# Substitutions in a minibinder against a Bartonella MarR family regulator

The target is a MarR family winged helix-turn-helix transcriptional regulator from an unclassified Bartonella.

Target sequence: MPDRQGLLKKLQTTSRFLRTALAQELQKEGLYPGQDNVLLALSLKGELTLGQLAHELDVRPPTITKTILRLANQGFVEKNTSTEDQRQSFVSLTSKGLNIVNRLQTHLNAIEKTALNDVSNDEITILTELLQRIERNLA

Starting binder sequence: SEEEALIELVKFLIEELIAIMAELDEGEAGYLEEHRDDDLEEFEEILRILRVLAAEFDDEEFNRLIEQFAEAFERLKAAAEAQ

Structure prediction before any mutation:
Amino acid sequence: MPDRQGLLKKLQTTSRFLRTALAQELQKEGLYPGQDNVLLALSLKGELTLGQLAHELDVRPPTITKTILRLANQGFVEKNTSTEDQRQSFVSLTSKGLNIVNRLQTHLNAIEKTALNDVSNDEITILTELLQRIERNLA
Amino acid sequence: SEEEALIELVKFLIEELIAIMAELDEGEAGYLEEHRDDDLEEFEEILRILRVLAAEFDDEEFNRLIEQFAEAFERLKAAAEAQ
């Protein structure tokens, strides 16, 4: 019989290993926790308002604004004002920000490759589906 | 310049933070009340960061906005203590 409590403990352990690996990569780049999510979102979307960032990342408004302030102070982000609506301001990556995202993405890709070593595409599909089901059961 | 661009972004962020504090002070939603202490901690850290930047920039408008932020933060703290 499968050990159901053993599985849940394994999920917790795996999550901790992943978080540790991610934290080590952030440390190498001098990034604070949470900055990676903002940088990656801006890399994917190009530019976002503070409200969009808060919504996309499910982060409270004071928290996202503090994160942007720190990124700005490090030279990674800048403000762009909409040409169509001067009241609307977007946050986007600077050249320095794009460079650190590229390095971060390389590190994250390496973690993924290592973590999924000897895990087949079929197994990834099944595992993803099972994790989604577990998430729905706990929602 | 790089410095000018940074100052403009931070001024924008200060204005947004002041607006956020005004919404929290008026907030009637239970989840906002539940997270108020965490938000106060965030605002305090933000003010600390802004004061370091103010020493570097020596910009009159920037300093004025930081004082407005500090005043708004004091009002929010007083409201939190009165609950």

Every structure and binding outcome here comes from prediction, not measurement.

## Trial 1: E42→Q and I49→Y

The starting binder is the first template, the best design so far, and in its second helix E42→Q with I49→Y is predicted to be tolerated. Q42 replaces the salt bridge to target K66 with a hydrogen bond and loses the hydrogen bond to target T63. Y49 stays against target L69 and trades contact with R70 for a hydrogen bond to N73. These exchanges may offset one another. The template is unchanged.

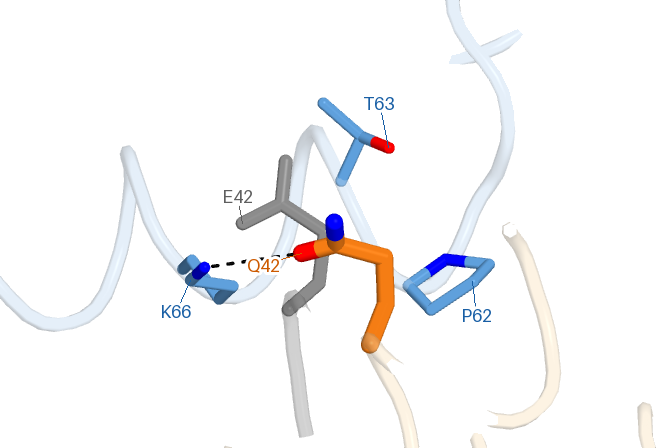
E42→Q beside target P62, T63 and K66, with the old side chain gray, the new one orange and target residues blue. The close-ups each come from a single predicted structure, whose polar contacts are dashed; the text goes by what most predictions agree on, which may be fewer bonds.

## Trial 2: F12→A and L13→M

Combining F12→A and L13→M in helix 1 gives a large predicted loss. In the template, F12 rests on target L50, K79 and S89, while L13 sits among target L50, T65, I68 and L69. The variant cannot be placed reliably, so its contacts are unknown. Removing the aromatic ring and swapping leucine for a more flexible chain could each loosen this patch, but their effects cannot be separated. Neither is kept.

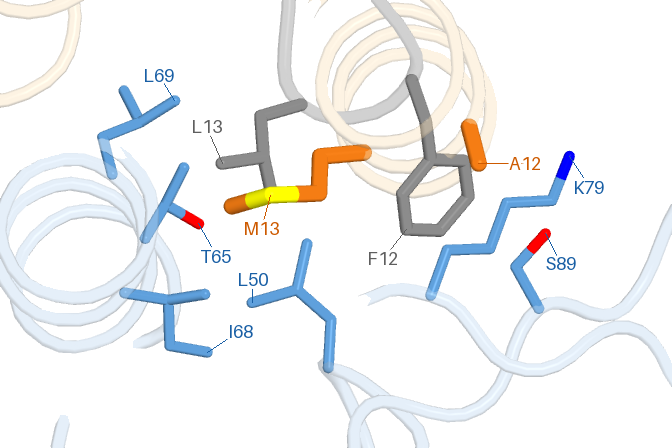
F12→A and L13→M with target L50, T65, I68, L69, K79 and S89.

## Trial 3: F12→Y and I49→F

With F12→Y and I49→F, the binder comes out about level in the prediction. Y12 still lies against target K79 and S89, loses target L50, and adds a hydrogen bond to the S89 backbone. F49 keeps target L69 and touches N73 in place of R70. Both sites appear to accommodate these rings without a net benefit, so the template stands.

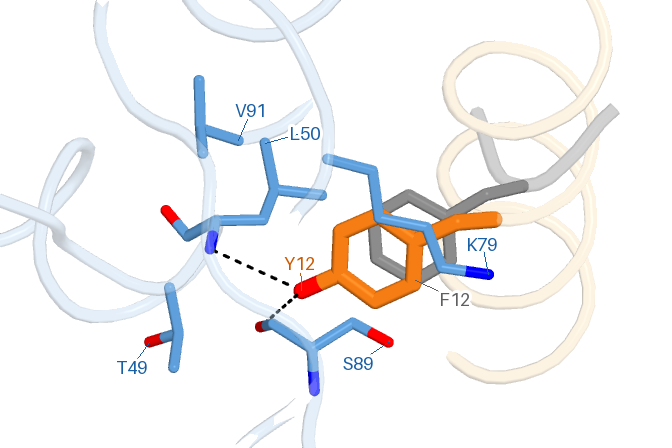
F12→Y among target T49, L50, K79, S89 and V91.

## Trial 4: V10→F and I46→E

The pair V10→F and I46→E is predicted to be severely damaging. Binder V10 originally contacts target L69, and I46 lies along target K66; the variant has no dependable binding geometry. Phenylalanine may be too bulky for the valine's space. Glutamate could in principle pair with the lysine, but may instead bury a charge where nonpolar packing is needed. Either could be responsible, and both are dropped.

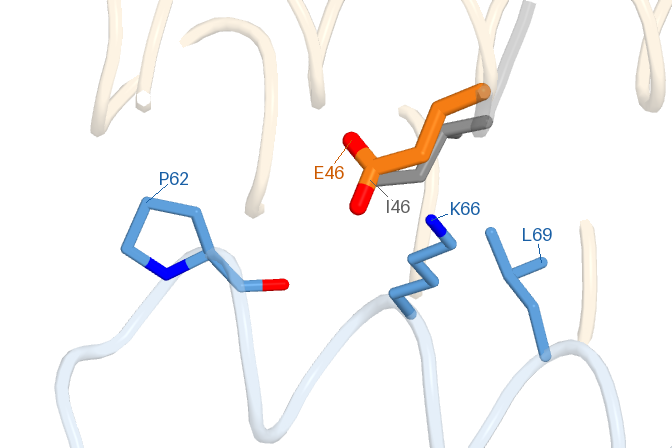
I46→E near target P62, K66 and L69.

## Trial 5: H35→V

The predicted effect of H35→V is neutral. The histidine in helix 2 leans on target loop residue R60, whereas valine makes no lasting target contact. Binder E34 now forms a backbone hydrogen bond to R60, and binder R36 also touches it, though this brings like charges together. The neighbors may compensate for the missing histidine. The template retains H35.

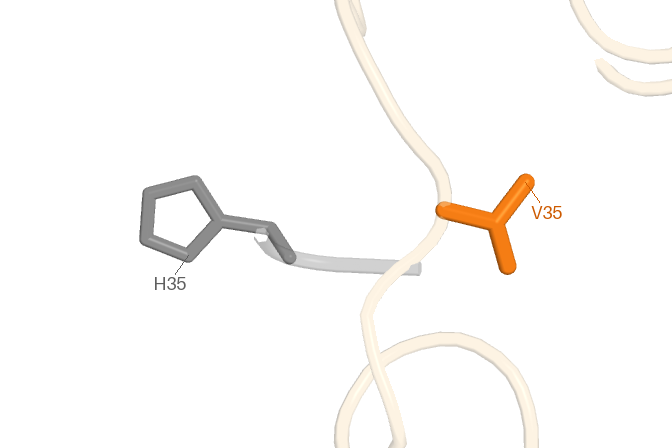
H35→V, with the old binder overlaid on the new pose and no target residue near enough to draw.

## Trial 6: E45→V

E45→V is predicted to be tolerated. Valine preserves the packing against target K66 but cannot form the glutamate's salt bridge to target R70. That ion pair therefore seems dispensable, perhaps because water competes well for both charges. The substitution is not carried forward.

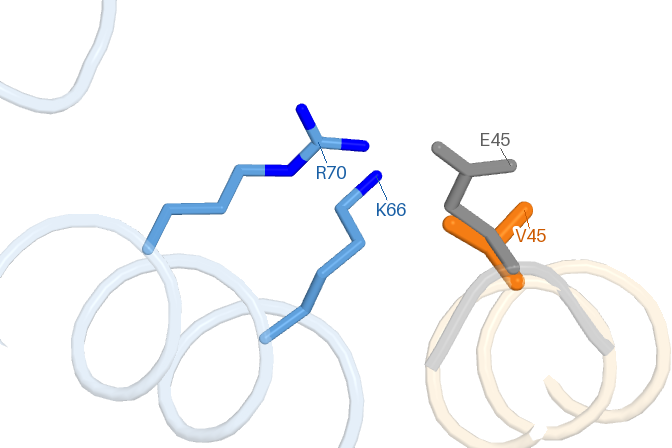
E45→V next to target K66 and R70.

## Trial 7: E8→Q and L9→E

Introducing E8→Q and L9→E makes a much poorer predicted binder. E8 only grazes target K79, but L9 nestles against target A72, V77, E78 and K79, where a helix and a strand come together. No trustworthy pose emerges for the variant. Putting a charge in place of the well-packed leucine is the likelier cause, although the pair does not isolate it. The template stays as it is.

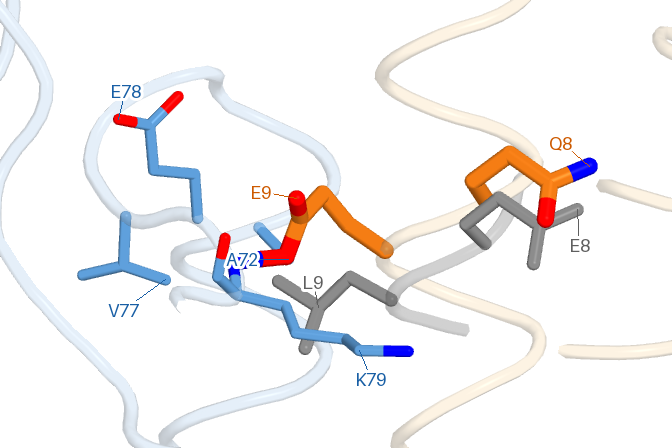
E8→Q and L9→E with target A72, V77, E78 and K79.

## Trial 8: V10→I

V10→I leaves the prediction essentially unchanged. Isoleucine meets target L69 just as valine does, and its extra carbon finds no new partner. There appears to be room for a slightly larger aliphatic side chain, but no reward for it. V10 remains in the template.

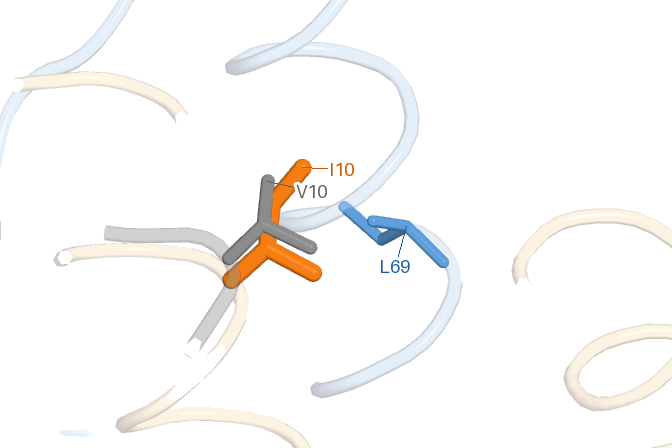
V10→I beside target L69.

## Trial 9: Y31→T

Y31→T comes out ahead in the prediction. The tyrosine in helix 2 lies against target R60, while the smaller threonine has no consistent contact with the target. The contacts do not explain the gain, though it shows that a residue touching the target is not necessarily helping. This variant becomes the template.

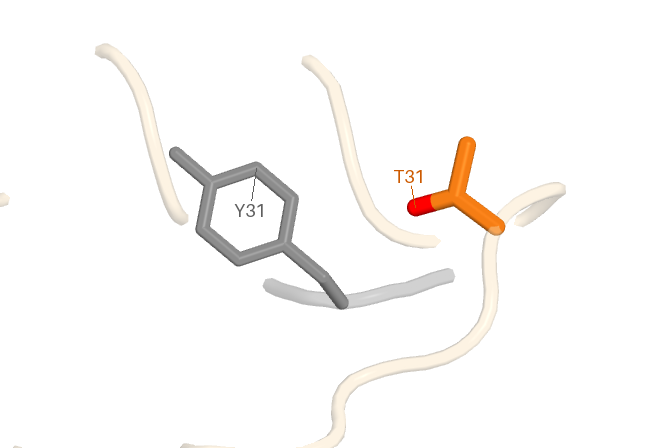
Y31→T, with the old binder superimposed on the new pose and no target residue within drawing range.

## Trial 10: L50→S

On the template carrying T31, binder L50→S has a negative predicted effect. Leucine presses against target L69, which the short, polar serine scarcely reaches. Elsewhere, binder I46 picks up target T65 and binder I20 loses target P62. The loss plausibly reflects thinner hydrophobic cover around L69, and the leucine is retained.

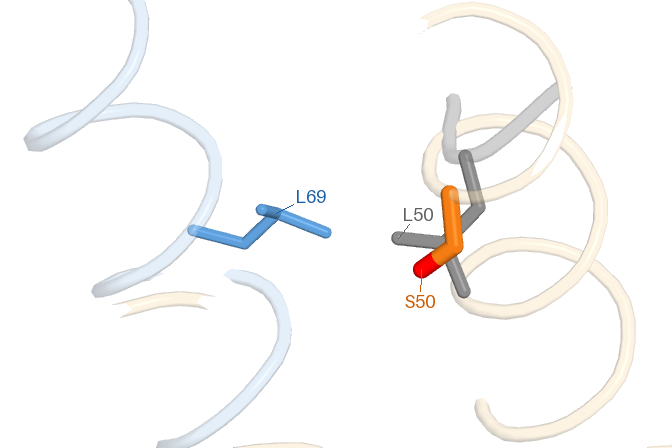
Binder L50→S beside target L69.

## Trial 11: E16→M

E16→M brings neither a predicted gain nor a loss. Both side chains rest on target L50. Methionine might seem the more natural partner for a leucine, but the nonpolar stem of glutamate may already supply the packing available here. The template keeps E16.

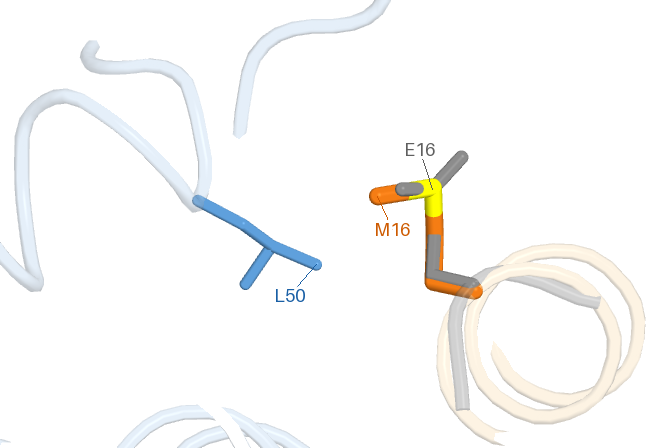
E16→M against target L50.

## Trial 12: E42→K and L53→I

Together, E42→K and L53→I come out far behind in the prediction. K42 still touches target P62 and T63, but loses the hydrogen bond to T63 and all contact with K66, including the salt bridge. Binder E45 shifts its salt bridge from target R70 to K66. I53 settles against target N73, where L53 only brushed L69 and N73.

Since a neutral Q42 is tolerated in trial 1, placing a positive charge near K66 is a plausible cause, though a contribution from I53 cannot be excluded. Neither substitution is adopted.

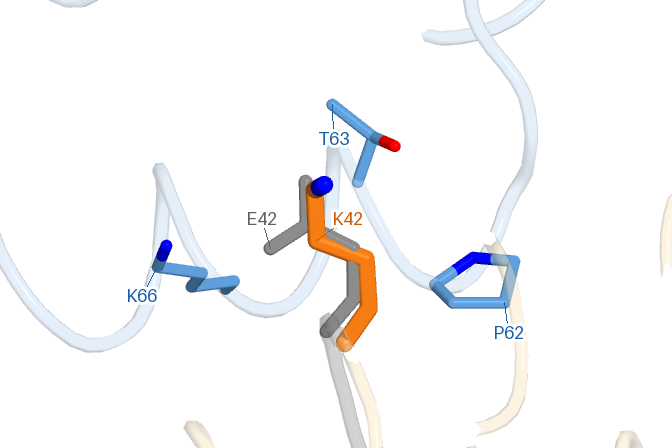
E42→K with target P62, T63 and K66.

## Trial 13: E60→P

In helix 3 of the binder, E60→P is predicted to be tolerated. Neither residue makes a persistent target contact. Proline often disturbs helices, but any disturbance here does not register in the predicted binding. The template is unchanged.

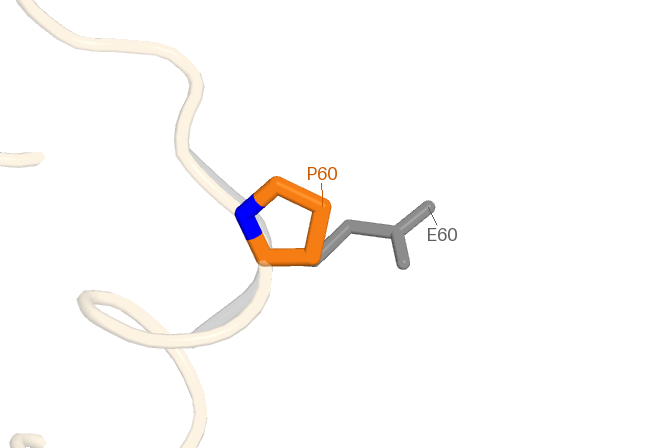
Binder E60→P, with no target residue close enough to show.

## Trial 14: F43→W and L53→A

The variant with F43→W and L53→A is about as good a predicted binder as the template. W43 extends the contact with target P62 to P61, while A53 gives up the faint contacts with target L69 and N73. Helix 1 also adjusts: binder F12 trades target L50 for F90, L17 gains target L50, L13 loses target T65, and I20 loses target P62. Packing seems redistributed rather than improved, and the pair is not kept.

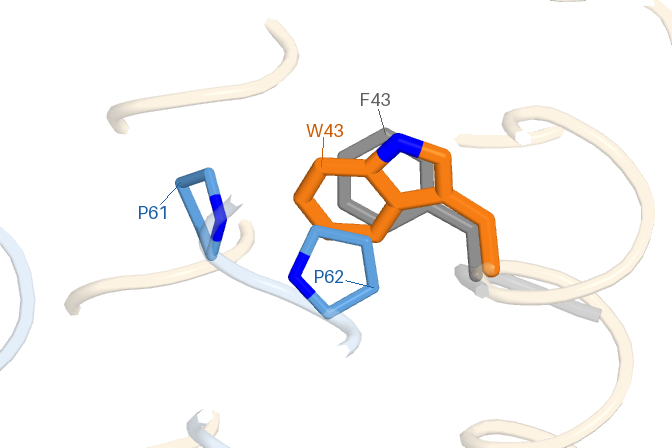
F43→W by target P61 and P62, with the old binder overlaid on the new pose.

## Trial 15: F12→W and E34→Q

F12→W with E34→Q is predicted to be advantageous. W12 keeps the phenylalanine's contacts with target L50, K79 and S89 and also reaches V91 on a target strand. Binder position 34 has no stable target contact before or after. Broader packing by the indole ring is the more evident explanation, but neither substitution is tested alone, and removing a charge could also matter. Both enter the template.

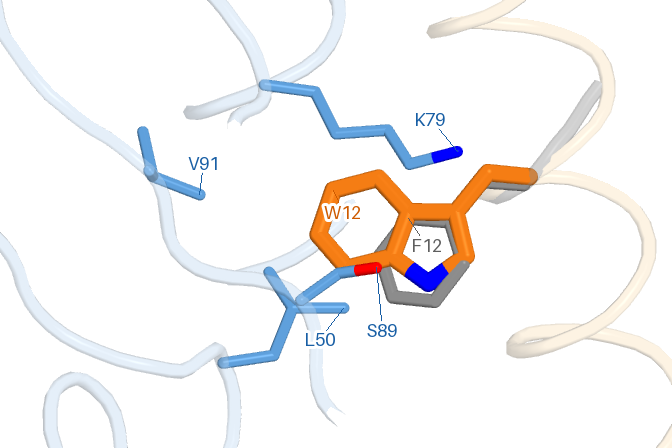
F12→W among target L50, K79, S89 and V91.

## Trial 16: D39→Q

D39→Q produces a predicted loss against the updated template. Aspartate forms a salt bridge with target R60 and sits against both R60 and P62; glutamine maintains none of these contacts. The negative charge probably helps hold this part of helix 2 to the target loop, although side-chain length changes too. D39 stays.

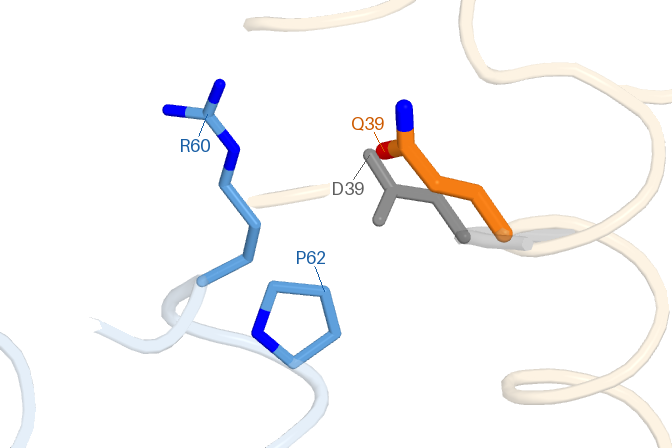
D39→Q near target R60 and P62.

## The final design and what the predictions favor

The best design is the template from trial 15. It carries F12→W, Y31→T and E34→Q and is a better predicted binder than the starting sequence.

Final binder sequence: SEEEALIELVKWLIEELIAIMAELDEGEAGTLEQHRDDDLEEFEEILRILRVLAAEFDDEEFNRLIEQFAEAFERLKAAAEAQ

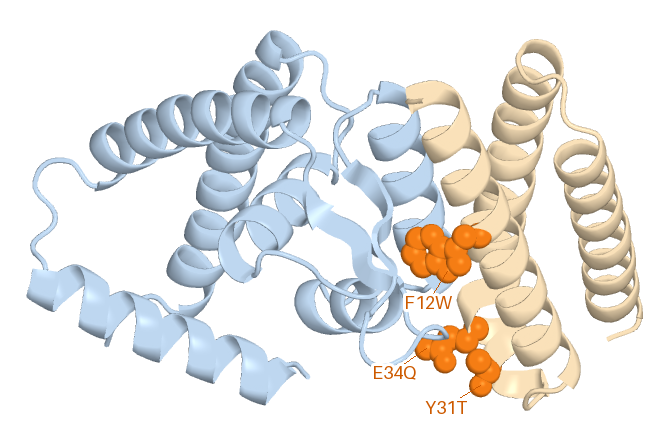
The final complex, with the target pale blue, the binder pale orange, and the side chains from F12→W, Y31→T and E34→Q as orange spheres.

The predictions favor a hydrophobic face spanning binder helices 1 and 2. Aliphatic L9 and L13 cover the target surface around T65, I68, A72 and K79, while binder V10, I49 and L50 join L13 around target L69, and I46 lies along target K66. Binder position 12 suits an aromatic ring, with tryptophan reaching target V91 in the best design. Binder I20 and F43 cover the target's P61–P62 segment.

Beside this face, the predictions favor an acidic residue at binder position 39 for target R60, and glutamate or a neutral hydrogen-bonding residue at 42 for target K66. Threonine is preferred to tyrosine at binder position 31, while 16, 35, 45 and 49 accept the alternatives tried.

The predictions argue against serine at binder position 50 and glutamine at 39. With less certainty, because the evidence comes from paired substitutions, they also discourage charges at 9 or 46, a bulky ring at 10, loss of the ring at 12, and a positive charge at 42.